Scientist: The target is a DUF3540 domain-containing protein from Myxococcota, possibly just one domain of it: MSDSSASSEGARGAHLAWAKGGTAELVSLADDAIVLRSTTPAPPGARLEATFEGRAVKIKSHGTHKEADGSFTLKGRLVDANRELRDALARVAQGVG

The starting binder is a nanobody, numbered sequentially along its chain: QVQLQESGGGLVQAGGSLRLSCAASGTISSFAYMGWYRQAPGKERELVAGIFRDGRLLYADSVKSRFTISRDNAKNTVYLQMNSLKPEDTAVYYCAAFPSLDTDNGYWGQGTQVTVSS

Where does it sit?

Colleague: All structures and outcomes here are computed, not measured. The site combines a proline-rich target loop, P41 to P44, with a target strand running through H62, G63, T64 and H65. The binder's Y33, F52 and L58 pack on target P43, and its Y37 and F98 on target P44, while CDR3 hydrogen-bonds to the strand. Residues are the binder's unless I call them the target's.

Scientist: Each step edits the incumbent, the best design so far. Would you expect Y33->K/L101->H to destabilise the complex?

Colleague: Yes, it is likely destabilised severely, so the starting design stays. Y33 in CDR1 covers target P43, and L101 in CDR3 lies against target P41 and F72. The variant has no reliable pose. More polar side chains may suit these nonpolar surfaces poorly, though either edit could be responsible.

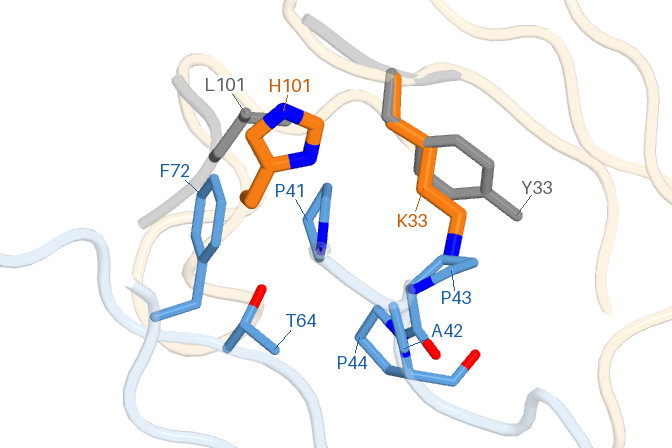
Y33->K/L101->H near target P41, P43 and F72, with old side chains gray, new ones orange and target residues blue. The close-ups each come from a single predicted structure, whose polar contacts are dashed; the text counts only contacts that most of the models share.

Scientist: Does L101->G/T103->D damage the interface?

Colleague: No, it likely benefits binding greatly, and becomes the incumbent. The pose shifts. G101 gives up leucine's packing but pairs backbone to backbone with target T64. Position 103 moves its backbone pairing from target T64 to H62, adds a hydrogen bond to that histidine and still touches target P44. F52 also gains target A42, and D104 forms a salt bridge with target K75. Glycine's flexibility may permit this new alignment, but the edits share the credit.

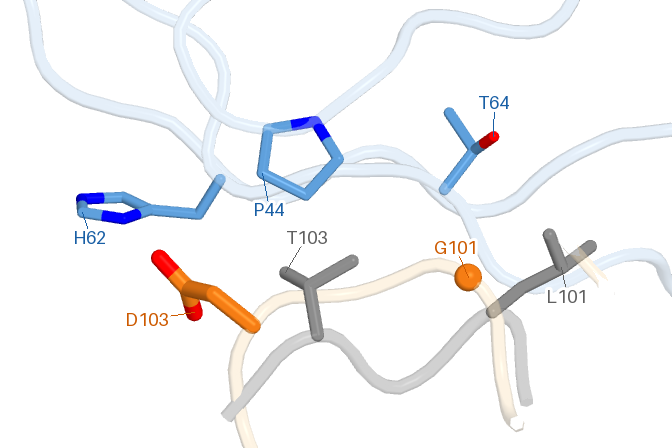
L101->G/T103->D beside target P44, H62 and T64.

Scientist: Characterise the binding outcome of R56->I/G101->L.

Colleague: Predicted binding is badly impaired, so neither edit is kept. In the incumbent, R56 in CDR2 rests on target P41 and G101 bonds to target T64. The variant cannot be placed with confidence. Leucine may disturb the rearranged CDR3, although its effect isn't separable from isoleucine's.

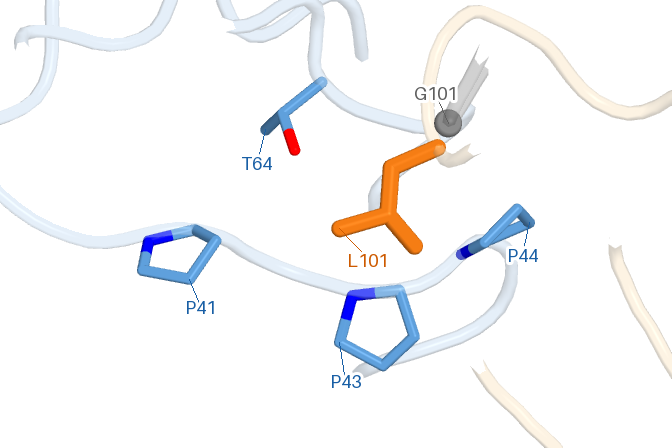
G101->L with target P41, P43, P44 and T64.

Scientist: Predict the consequence of Y33->F/S100->T for target engagement.

Colleague: Probably stronger engagement, and both edits enter the incumbent. Y33 now touches target P43 and P44, whereas F33 keeps only P43. Serine and threonine at CDR3 position 100 both merely graze target T64 and H65. The contacts don't explain the gain, though a ring without a hydroxyl may suit the nonpolar proline.

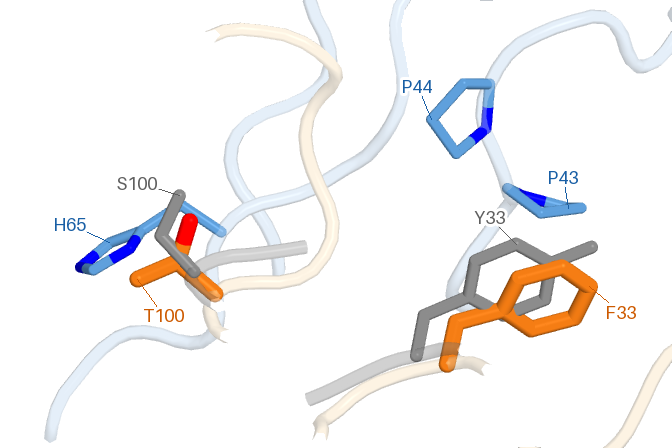
Y33->F/S100->T near target P43, P44 and H65.

Scientist: Does F33->L/F98->L improve affinity?

Colleague: No, predicted affinity drops sharply, and the incumbent stands. F33 and CDR3's F98 lie against target P43 and P44 respectively, and with leucines no dependable pose emerges. Aromatic faces stack well on proline, so hydrophobicity alone may not suffice in at least one of these places.

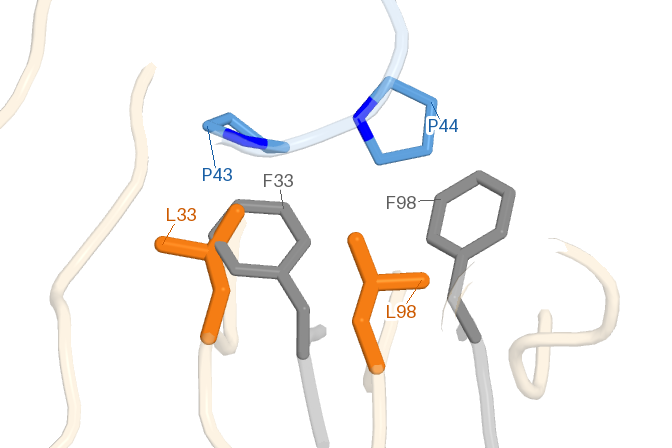
F33->L/F98->L at target P43 and P44.

Scientist: Would swapping the incumbent for the F33->G/G101->S variant improve our hit?

Colleague: No, it is predicted to be a major setback, with no trustworthy pose. Glycine removes the ring covering target P43, while serine restricts the backbone that pairs with target T64. Either could plausibly unsettle the interface.

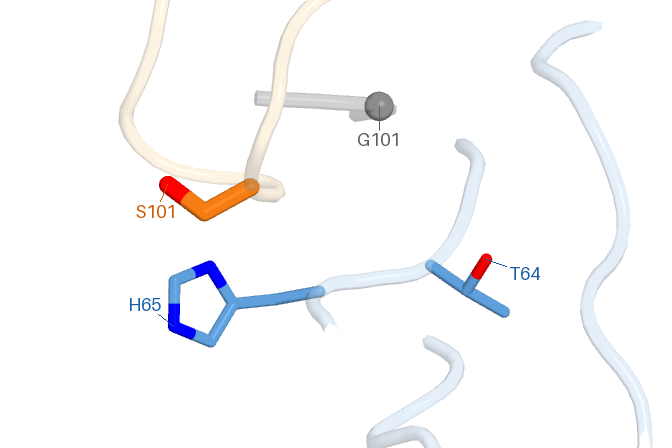
G101->S beside target T64 and H65.

Scientist: Would you expect T100->N/G101->D to destabilise the complex?

Colleague: Yes, likely by a wide margin. The pose moves, and N100 loses threonine's faint touch on the target strand. D101 packs on target P41 and F72, as the original leucine does, and D103 takes over the backbone pairing with target T64. F52 loses target P41 and A42, and R56 loses P41. This resembles the starting arrangement, suggesting that a side chain at 101 can pull CDR3 back.

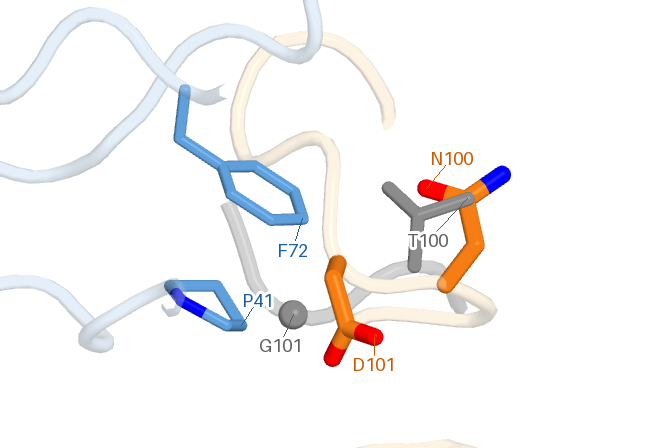
T100->N/G101->D with target P41 and F72.

Scientist: Can you tell me whether F52->Y/T100->S damages the interface?

Colleague: Yes, binding likely suffers, so the incumbent remains. F52 in CDR2 spans target P41, A42 and P43, but tyrosine only brushes them, and R56 loses target P41. The hydroxyl may fit this patch poorly. Position 100 stays marginal in contact, yet reversing that earlier edit could contribute too.

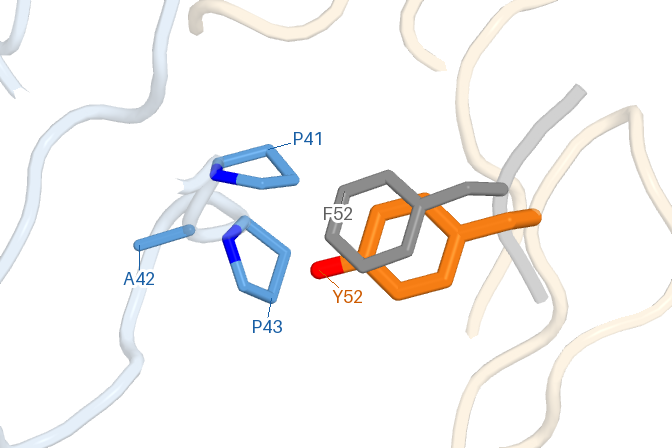
F52->Y against target P41, A42 and P43.

Scientist: What is the binding outcome of G101->L/D103->T?

Colleague: Heavily impaired binding is predicted. L101 keeps the backbone pairing with target T64 and adds packing on target P41 and P43, but F52 loses target P41 and A42, and R56 loses P41. T103 bonds to the backbone of target H62 without aspartate's fuller grip. Leucine seems to compete with CDR2 for the proline loop, and new contacts with target K60 and H65 don't compensate.

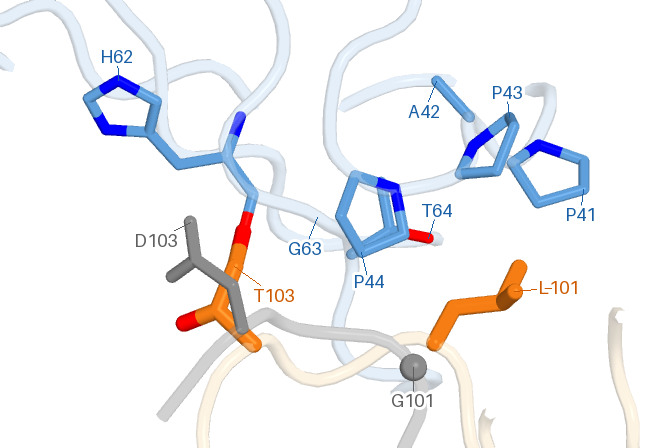
G101->L/D103->T among target P41, P43, H62 and T64.

Scientist: What would F98->L/D102->W do to target engagement?

Colleague: Probably weaken it greatly, and the pose becomes uncertain. F98 normally covers target P44, while D102 in CDR3 sits against target G63. Leucine removes an aromatic face, and tryptophan may be too bulky so near the strand.

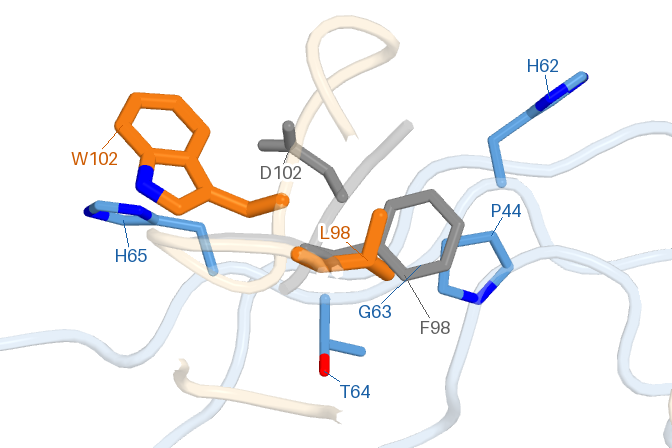
F98->L/D102->W near target P44, G63 and T64.

Scientist: Does F98->Y/D102->W improve affinity?

Colleague: No, predicted affinity falls steeply, again without a credible pose. Keeping a ring for target P44 doesn't rescue the design. That casts suspicion on tryptophan beside target G63, though tyrosine's hydroxyl could be unwelcome too.

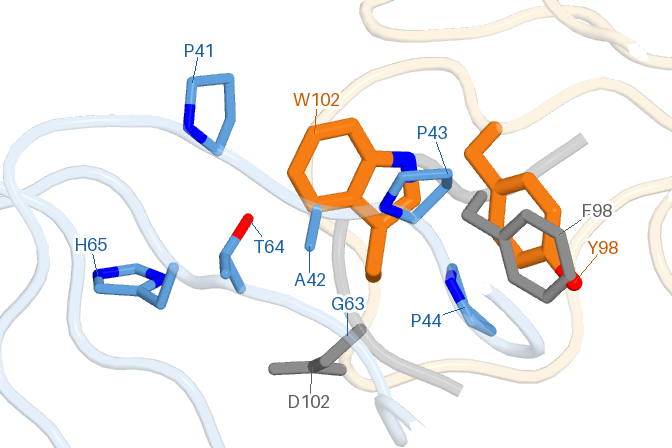
F98->Y/D102->W near target P44, G63 and H65.

Scientist: Would replacing the incumbent with F52->K/D102->Q improve our hit?

Colleague: No, a large setback is expected. Q102 extends aspartate's contact with target G63 to T64 and H65, and R45 gains a bond to target K60. However, K52 only skims target P41, abandoning A42 and P43, and R56 loses that same P41. Extra strand contact apparently cannot replace aromatic cover of the loop.

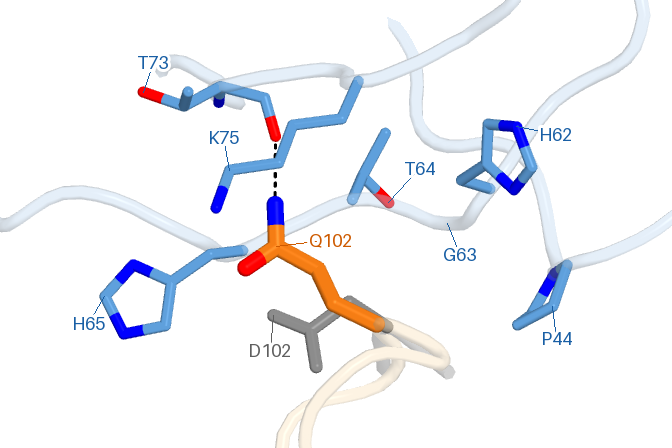
D102->Q along target G63, T64 and H65.

Scientist: Would you expect R56->I/D102->T to destabilise the complex?

Colleague: No, it is likely stabilised, and this becomes the incumbent. I56 gives up arginine's contact with target P41, while T102 packs on target T64 as well as G63. Threonine is compact and favors extended backbones, which may explain the gain, although neither edit appears alone. Since I56 is tolerated here, leucine looks the likelier culprit in the earlier R56->I/G101->L step.

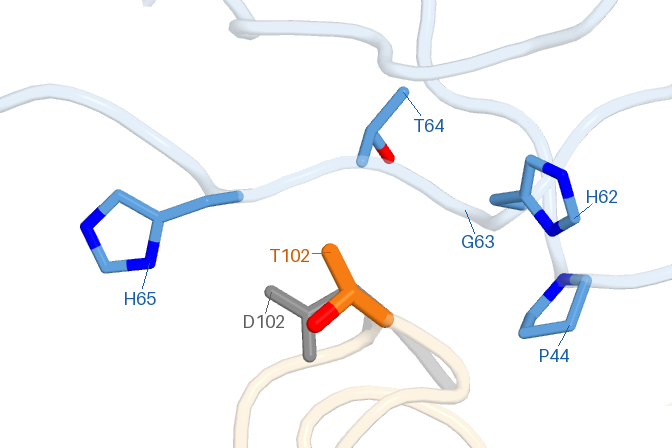
D102->T beside target G63 and T64.

Scientist: Does G101->L/D103->N damage the interface?

Colleague: Yes, binding likely suffers badly. L101 adds contact with target P43 and retains the T64 pairing, but N103 loses aspartate's bonds to target H62 and hardly reaches it or P44. Y37, L47 and F52 each lose packing on the target loop. The interface appears to loosen despite a new salt bridge between E44 and target R77.

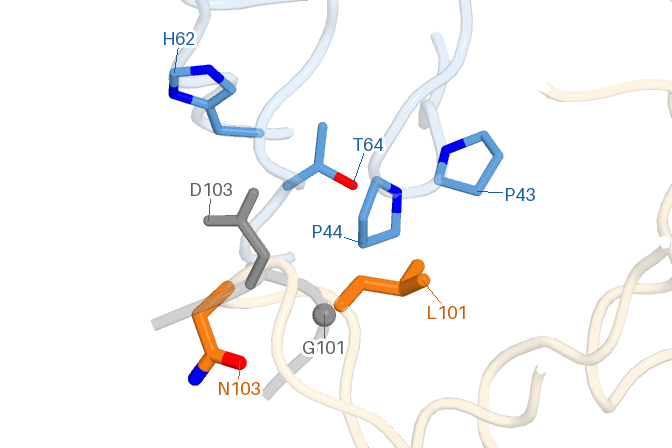
G101->L/D103->N with target P43, P44, H62 and T64.

Scientist: Characterise the outcome of G101->L/D103->M.

Colleague: Predicted binding is strongly impaired. M103 preserves the packing on target P44 and H62 and the backbone pairing, but lacks aspartate's additional hydrogen bond. L101 again reaches target P43, while L47 loses it and F52 loses target P41 and A42. The recurring losses suggest that leucine displaces better packing, outweighing gains at target K60 and R77.

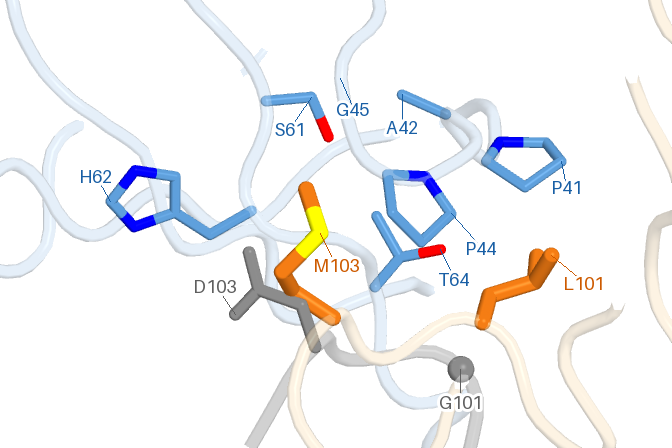
G101->L/D103->M near target P41, P44, H62 and T64.

Scientist: Predict the consequence of T100->N/D103->T for engagement.

Colleague: Probably weaker engagement, so the incumbent holds. N100, like threonine, scarcely meets target T64 and H65. T103 keeps the packing and backbone pairing but drops the extra hydrogen bond to target H62, while D104 regains its salt bridge with target K75. With G101 intact, this points to value in aspartate itself, although N100 may share the blame.

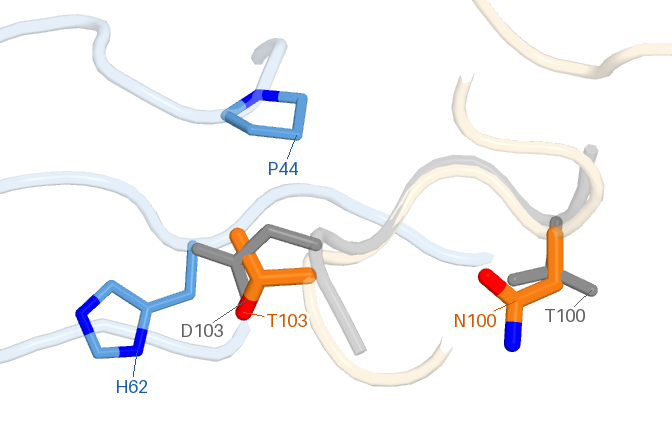
T100->N/D103->T with target P44 and H62.

Scientist: Which design comes out best overall?

Colleague: The one carrying Y33->F/R56->I/S100->T/L101->G/D102->T/T103->D. It has a confidently modelled interface and is predicted to bind far better than the start: QVQLQESGGGLVQAGGSLRLSCAASGTISSFAFMGWYRQAPGKERELVAGIFRDGILLYADSVKSRFTISRDNAKNTVYLQMNSLKPEDTAVYYCAAFPTGTDDNGYWGQGTQVTVSS

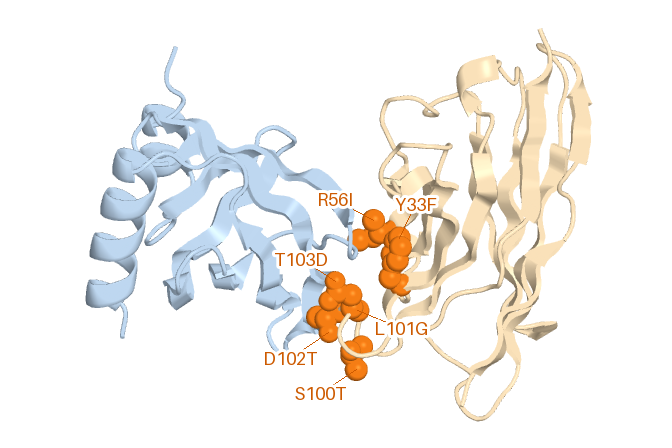
The whole final complex, with the target pale blue, the binder pale orange and side chains that differ from the start as orange spheres.

Scientist: So what does this target want from a binder?

Colleague: The predictions favor aromatic cover for its proline loop: F33 on target P43, F52 across target P41 to P43, and F98 with Y37 on target P44, supported by L47 and L58. Along the strand, they favor glycine at 101 pairing with target T64, a compact threonine at 102 against target G63 and T64, and aspartate at 103 bonding to target H62. In the framework, E44 and D61 add salt bridges to target R47 and K20. Position 56 needs no steady contact, and threonine is preferred at 100 for reasons the contacts don't reveal.

They disfavor losing the rings at 33, 52 or 98, a hydroxyl on the ring at 52, a side chain at 101 in this pose, tryptophan at 102 and replacing D103. Because the edits come in pairs, each of these preferences remains an inference.